Client: The target is a minor capsid protein from Bacillales, or possibly one domain of it: MVRPIPKQLLIHSVQYREYEQNERWGERWLDIVPVINVLVKPSTSLTVTATGEQVNSQSILFLDAKYSKPFVEMKEKSEVIFNGRTMKVNKVSPFYTFDGDLPHHYEVELI

The starting binder is a nanobody: QVQLQESGGGLVQAGGSLRLSCAASGSTSSIDKIGWYRQAPGKEREQVAGIFSDGTTSYADSVKGRFTISRDNDTVYLQMNSLKPEDTAVYYCAAYIIRYRYGFDYSEYWGQGTQVTVSS

Folding the sequences together gives this model.
């Protein structure tokens, strides 16, 4: 069995606002949900947005199924607020263990 | 490769203060987190405080308000105030380099430890 991300590395908390597209109302971001026991790692990797724009990522956010609360599958275009900085969710990558059908963790690219 | 060296331990009266230092060398620009840990005889090693490369800090509940972790270049400090006999332990620093190319992974490097003894 693959072990969880060590809790001692999940020292961050973020505020999360899920993106919702409503064809009648346009775009909106839902109410803030605090997500605790996560890891925000600085990153400057070149990446591509949903509209094809080439940008540098700011961070990779890690959520662990055992320790992160809530364990949320974040949505593209959602907002993540960390240390007064608002970032956008660009890509969400689930990682599964060989013996599980639920994600072991998520790696979330923030721009 | 990362090498860590602790210093600043010693004997102190209860209520006193000590400042521990953790000097990092080698591939220090890659370090994501440096943490202070302690282990008393017959007990499991526990994290006391941690500092991330972005300056975010964390503390064990037992030391909140008494201990402060800080960083100056490649040296991480642990300021320990209002020391109690139950703070007696060997204190270790550890450095973590986090990778995620093929899923989450990390490397862990430990110092040799420094003894802190708090007498009543």
């Amino acid at each position: 069995m693959v072990r969880p991300i060590p809790k001692q590395l999940l020292i961050h908390s973020v505020q999360y606002r899920e993106y919702e597209q409503n064809e009648r109302w346009g775009e909106r971001w839902l109410d803030i949900v605090p997500v605790i026991n996560v890891l925000v790692k600085p990153s400057t990797s070149l990446t591509v947005t949903a509209t094809g724009e080439q940008v540098n990522s700011q961070s990779i956010l890690f959520l662990d199924a055992k320790y992160s609360k809530p364990f949320v599958e974040m949505k593209e275009k959602s907002e993540v607020i960390f240390n007064g900085r608002t970032m956008k969710v660009n890509k969400v990558s689930p990682f599964y263990t060989f013996d599980g059908d639920l994600p072991h963790h998520y790696e979330v690219e923030l721009i | 490769q990362v090498q860590l060296q602790e210093s600043g331990g010693g004997l102190v009266q209860a209520g006193g203060s000590l400042r521990l230092s953790c000097a990092a060398s080698g591939s220090t620009s890659s370090i994501d987190k440096i943490g202070w840990y302690r282990q008393a005889p017959g007990k499991e090693r526990e994290q006391v405080a941690g500092i991330f490369s972005d300056g975010t800090t964390s503390y064990a509940d037992s030391v909140k308000g008494r201990f402060t972790i800080s960083r100056d270049n490649d040296t991480v400090y642990l300021q320990m105030n209002s020391l109690k006999p139950e703070d007696t332990a060997v204190y270790y620093c550890a450095a973590y380099i986090i990778r995620y190319r093929y899923g989450f992974d990390y490397s862990e490097y430990w110092g040799q430890g420094t003894q802190v003894t708090v007498s009543s």

Where do they meet?

Consultant: The binder's CDR3 covers a largely hydrophobic patch around target Ile5, Pro6, Leu9 and Phe62. CDR2 meets target Ile11, His12 and Leu39, while CDR1 reaches target Gln8 and Lys41. Numbering is sequential along each chain. All structures and outcomes here are computed, not measured. Each variant is compared with the parent, the best design so far.

Client: What does K33Y/G103M do?

Consultant: It is expected to hurt. In the parent, Lys33 hydrogen-bonds to target Gln8's backbone and Gly103 grazes target Phe95, His105 and Glu107. Both substitutions add bulk, but no reliable pose shows where it goes.

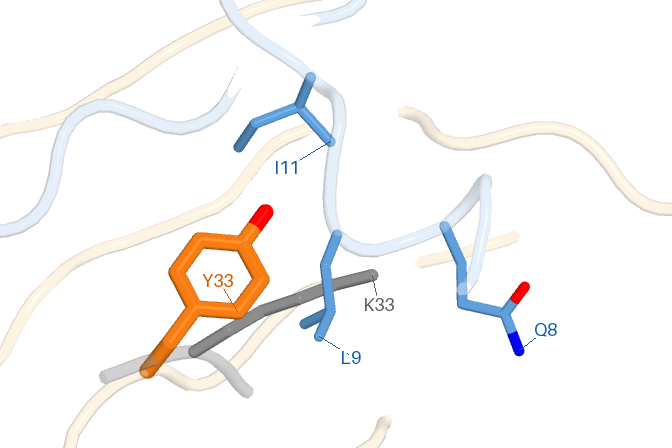
K33Y near target Gln8, Leu9 and Ile11, with the old side chain gray, the new orange and target residues blue. Only one of the repeated predictions is pictured each time, with dashes for its possible hydrogen bonds; only those that persist from model to model count as bonds in the text.

Client: And K33Y/F104W?

Consultant: Predicted binding is weaker. Binder Phe104 nestles against target Ile5, Leu9, Phe62 and His105. Tryptophan may be oversized there, but the pose is uncertain and Tyr33 could be responsible.

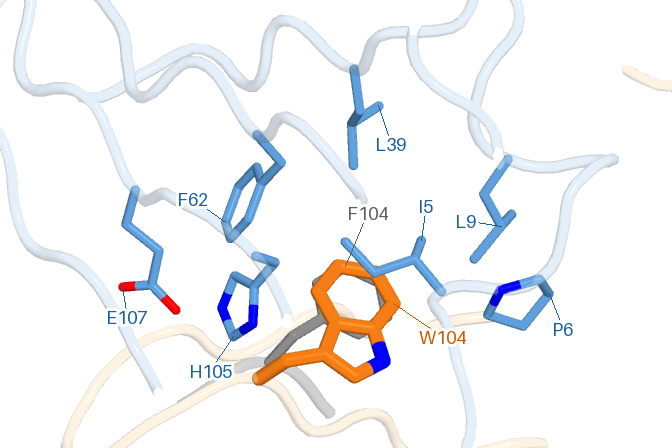
F104W among target Ile5, Leu9 and Phe62.

Client: T56Y/F104T?

Consultant: The modelled interface deteriorates sharply, with no dependable pose. Binder Thr56, which rests on target His12, grows, while threonine probably cannot fill Phe104's hydrophobic space.

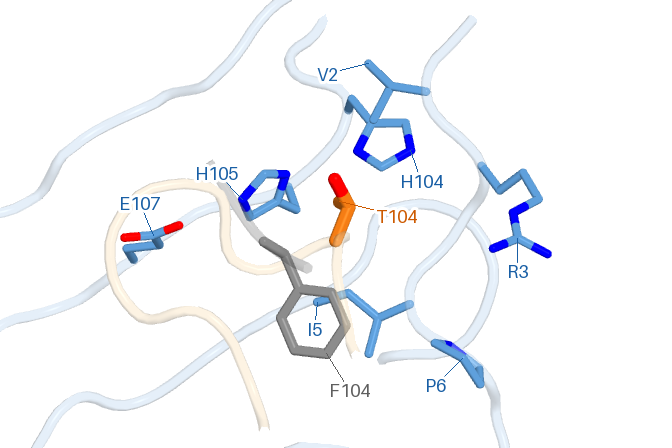
F104T near target Ile5, Pro6 and His105.

Client: What about D32K/F104K?

Consultant: It is far less likely to bind, by the model. Binder Asp32 forms a salt bridge with target Lys41, which lysine would presumably repel, and Lys104 would put charge among hydrophobic residues. The placement is unresolved.

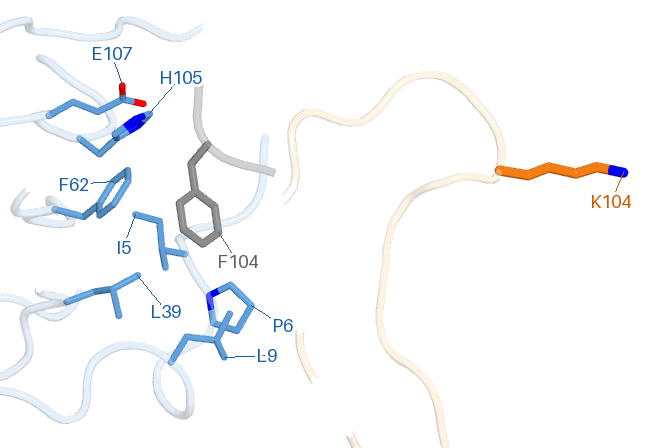
F104K laid onto the parent's pose, near target Leu9 and Phe62.

Client: K33F/S107Y?

Consultant: It underperforms in silico. Binder Phe33 trades the hydrogen bond to target Gln8 for contact with Leu9 and Ile11, while binder Tyr106 loses Leu9. Position 107 makes no lasting contact either way, so the cause is unclear.

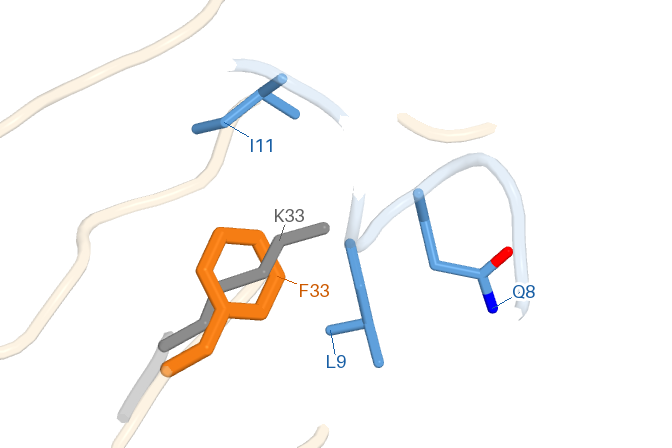
K33F beside target Gln8, Leu9 and Ile11.

Client: How does D54N/G103K fare?

Consultant: Predicted binding is much weaker. Binder Asp54 only brushes target His12, Phe82 and Asn83. Losing its charge could matter, as could crowding at 103, but no trustworthy pose emerges.

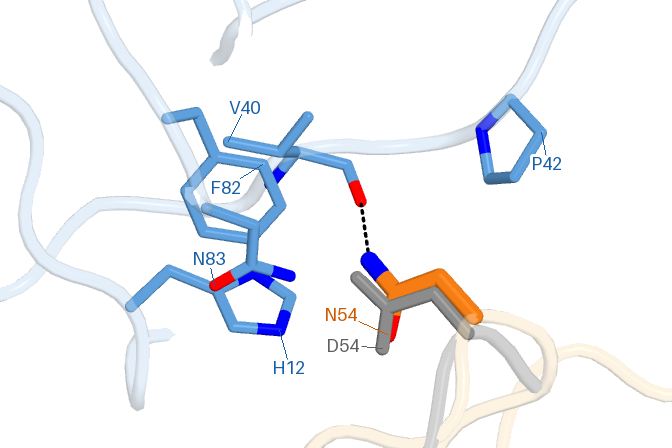
D54N near target His12, Phe82 and Asn83.

Client: K33I/R99S?

Consultant: The modelled interface improves, making this the parent. Binder Ile33 gives up the hydrogen bond to lean on target Leu9, and framework Gln47 gains contact with target Gln8. Position 99 stays out of steady contact. Hydrophobic packing plausibly helps, though so might shedding positive charges.

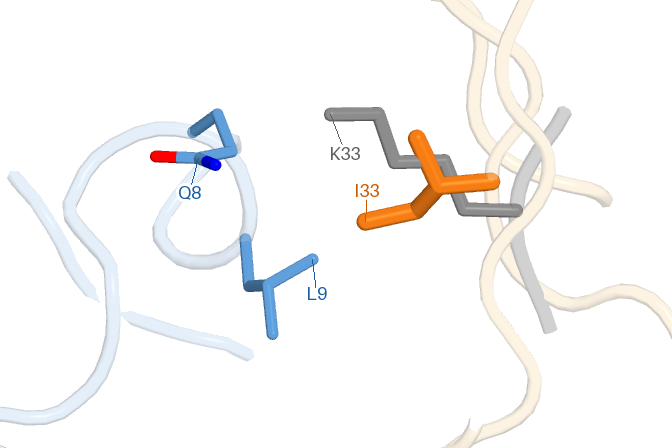
K33I beside target Gln8 and Leu9.

Client: T56S/S58N?

Consultant: This is expected to hurt. Binder Ser56 hydrogen-bonds to target His12 instead of resting against it, and Asn58 keeps serine's contact with target Ile11. Perhaps this surface prefers less polar neighbors.

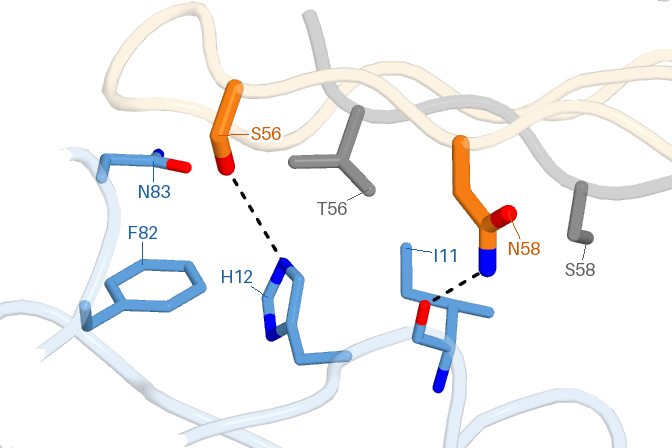
T56S/S58N near target Ile11 and His12.

Client: D32S/Y100D?

Consultant: It is less likely to bind, by the model. Binder Ser32 forfeits the salt bridge. Tyr100 lies against target Lys41, Ile60 and Phe62 and hydrogen-bonds to Ser43, whereas Asp100 keeps only Phe62. CDR2 also loses contacts with target His12.

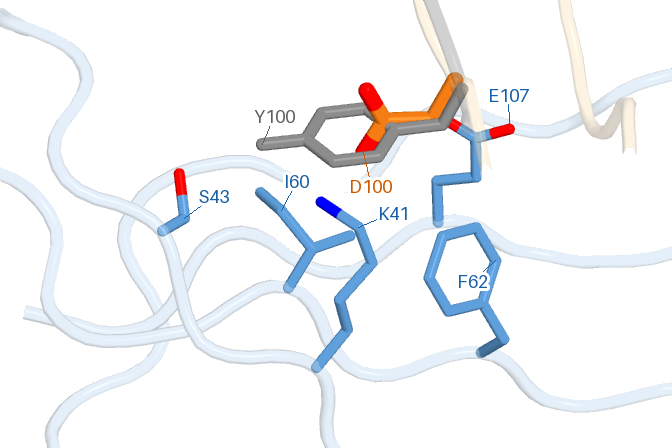
Y100D near target Lys41, Ser43, Ile60 and Phe62.

Client: What happens with F52L/Y106S?

Consultant: The modelled interface deteriorates severely, and the pose becomes uncertain. Both substitutions remove rings: binder Phe52 covers target Ile11, His12, Leu39 and Pro42, and Tyr106 covers target Pro6 and Leu9. Either loss might be costly.

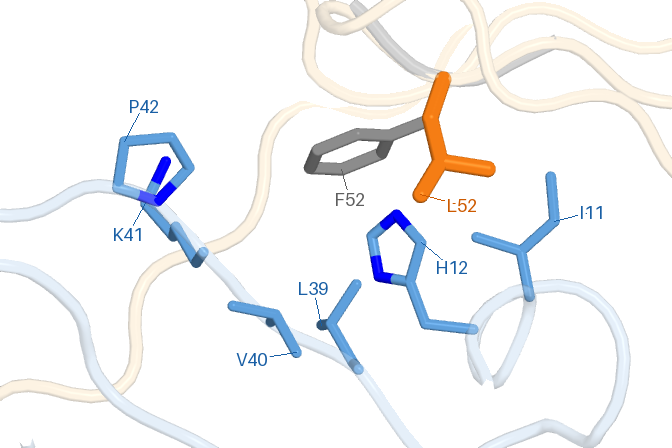
F52L laid onto the parent's pose, near target Ile11, His12 and Leu39.

Client: D32N/T56H?

Consultant: It underperforms badly in silico, without a credible pose. Binder Asn32 lacks the charge to pair with target Lys41, and His56 may crowd target His12.

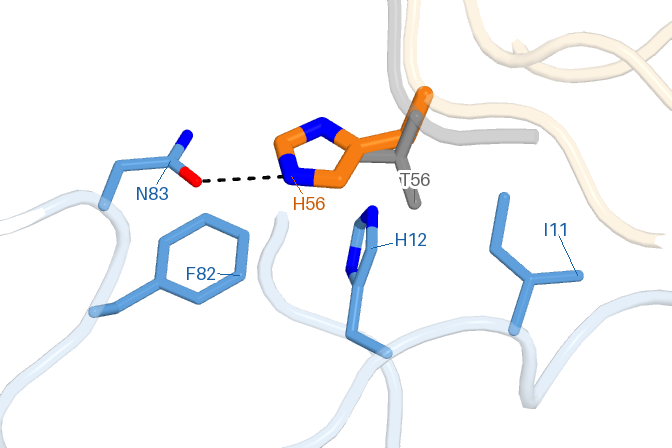
T56H near target Ile11 and His12.

Client: D54L/Y96R?

Consultant: Predicted binding is far weaker. In this parent, Asp54 hydrogen-bonds to target His12, which leucine's side chain cannot do. Binder Tyr96 hydrogen-bonds to target Gln8 and touches Leu9, probably a poor neighbor for arginine. The new arrangement is uncertain.

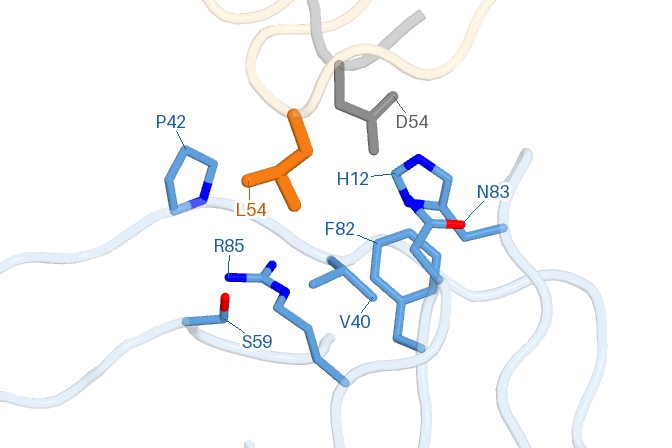
D54L near target His12, Phe82 and Asn83.

Client: And D32S/F52W?

Consultant: It is expected to hurt. The binder shifts: Trp52 leaves target Ile11 and His12 to lie against Leu39 and Lys41. Binder Asp54 takes over Asp32's salt bridge, but it and Thr56 lose target His12, which may be the cost.

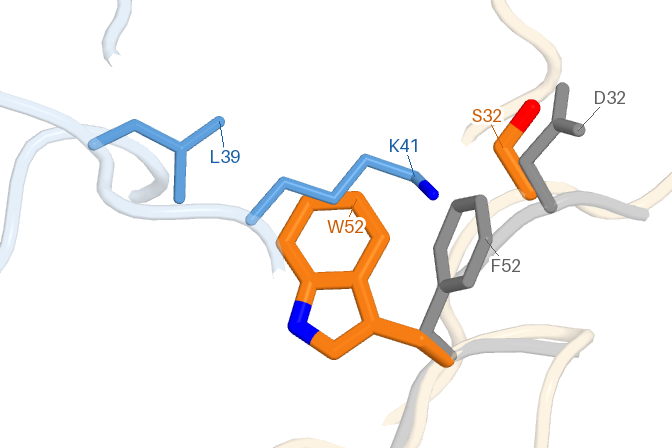
F52W/D32S near target Leu39 and Lys41, with the old binder laid onto the new pose.

Client: F52S/S58A?

Consultant: It outperforms in silico and becomes the parent. Binder Ser52 gives up target Leu39 and Pro42 but keeps Ile11 and hydrogen-bonds to His12. Ala58 still touches target Ile11, and Asp54 gains a hydrogen bond to target Asn83. Evidently 52 needs no ring, and alanine may suit the hydrophobic neighbor.

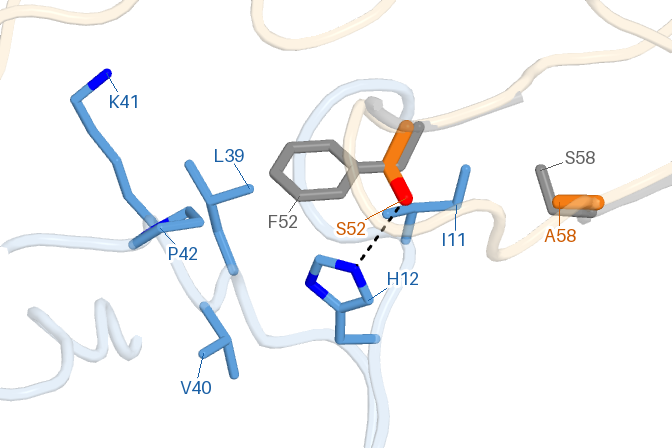
F52S/S58A near target Ile11, His12 and Leu39.

Client: Y96V/Y100V?

Consultant: Predicted binding is about the same, and the parent stays. Binder Val96 preserves contact with target Leu9, though Ile98 and Phe104 lose it. Val100 retains only target Phe62. The contacts don't explain why these losses are tolerated.

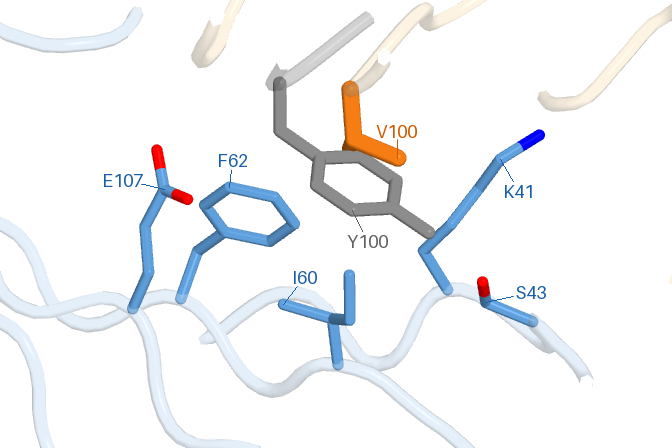
Y100V near target Lys41, Ile60 and Phe62.

Client: D32Y/S52T?

Consultant: It is much less likely to bind, by the model, and has no convincing pose. Binder Tyr32 cannot form the salt bridge, and branched Thr52 might disturb serine's hydrogen bond to target His12.

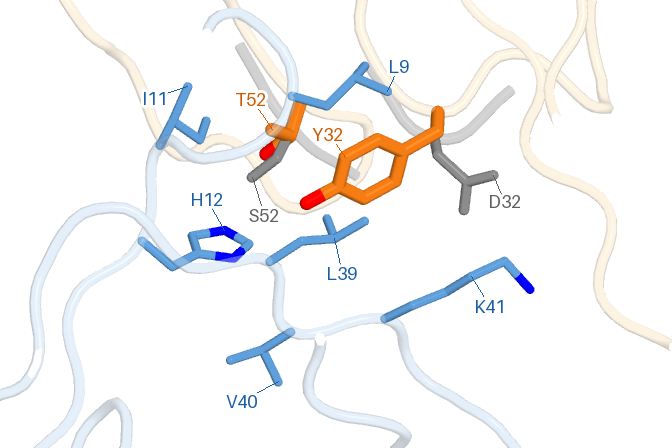
D32Y/S52T near target Ile11, His12 and Lys41.

Client: D32T/S53D?

Consultant: The modelled interface deteriorates. Binder Thr32 hydrogen-bonds to target Lys41, and Asp53, replacing a serine that skims target Pro42, supplies the salt bridge. Despite gains elsewhere, binder Ser52 and Asp54 lose their hydrogen bonds to target His12 and Asn83. The acid's position seems to matter.

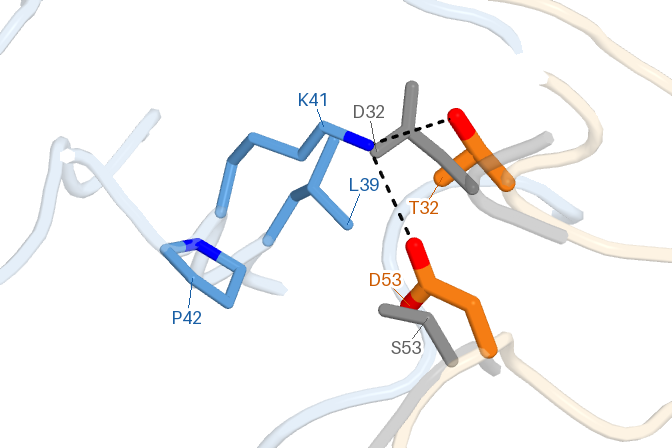
D32T/S53D near target Lys41 and Pro42.

Client: I33F/S52L?

Consultant: Predicted binding is stronger, so both substitutions are kept. Binder Phe33 adds target Gln8 to its Leu9 contact, and Leu52 trades serine's hydrogen bond for packing against target Ile11, His12 and Leu39. Binder Tyr37 and Thr56 gain hydrogen bonds to target Gln8 and His12, respectively, though some other contacts lapse. Phe33 and Leu52 each appear in earlier losing variants, so the accompanying substitutions or the different parent probably explain those results.

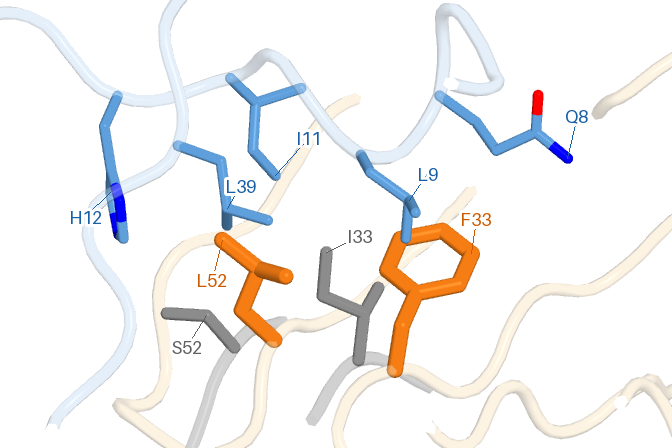
I33F/S52L near target Gln8, Leu9, Ile11, His12 and Leu39.

Client: Which design is best overall?

Consultant: That one, carrying K33F/F52L/S58A/R99S relative to the start. Its predicted binding is far stronger than the starting design's, with a confidently modelled interface: QVQLQESGGGLVQAGGSLRLSCAASGSTSSIDFIGWYRQAPGKEREQVAGILSDGTTAYADSVKGRFTISRDNDTVYLQMNSLKPEDTAVYYCAAYIISYRYGFDYSEYWGQGTQVTVSS

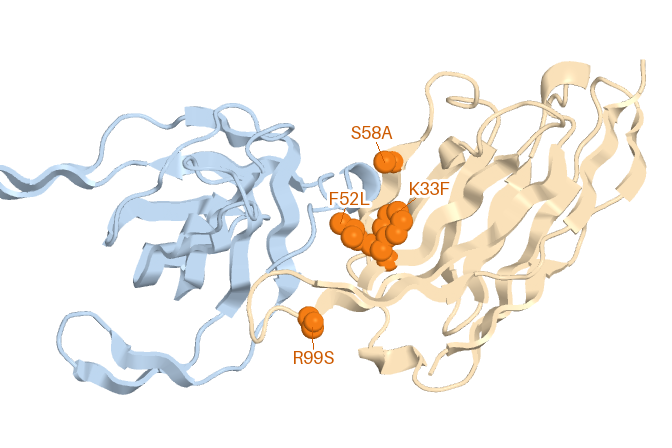
The final complex, target pale blue and binder pale orange, with side chains that differ from the start as orange spheres.

Client: What does this target want from a binder?

Consultant: The predictions favor hydrophobic cover ringed by well-placed polar partners, although paired substitutions leave individual credit uncertain. On the binder, that means isoleucine or phenylalanine at 33 against target Leu9, leucine at 52 across target Ile11, His12 and Leu39, and a small alanine at 58. Binder Phe104 fills the patch around target Ile5, Leu9 and Phe62, with Tyr106 over target Pro6.

Among polar partners, they favor binder Asp32 for target Lys41, Asp54 and Thr56 for target His12, and Asp105, which in the final model pairs with target Arg3. Binder Tyr96 and Tyr100 look negotiable, since valines at both leave predicted binding little changed.

The predictions argue against replacing binder Asp32, Asp54, Thr56 or Phe104, or enlarging Gly103, as every such variant does worse. They also disfavor tryptophan at 52 and charged side chains at 96, 100 or 104, beside the target's hydrophobic surface.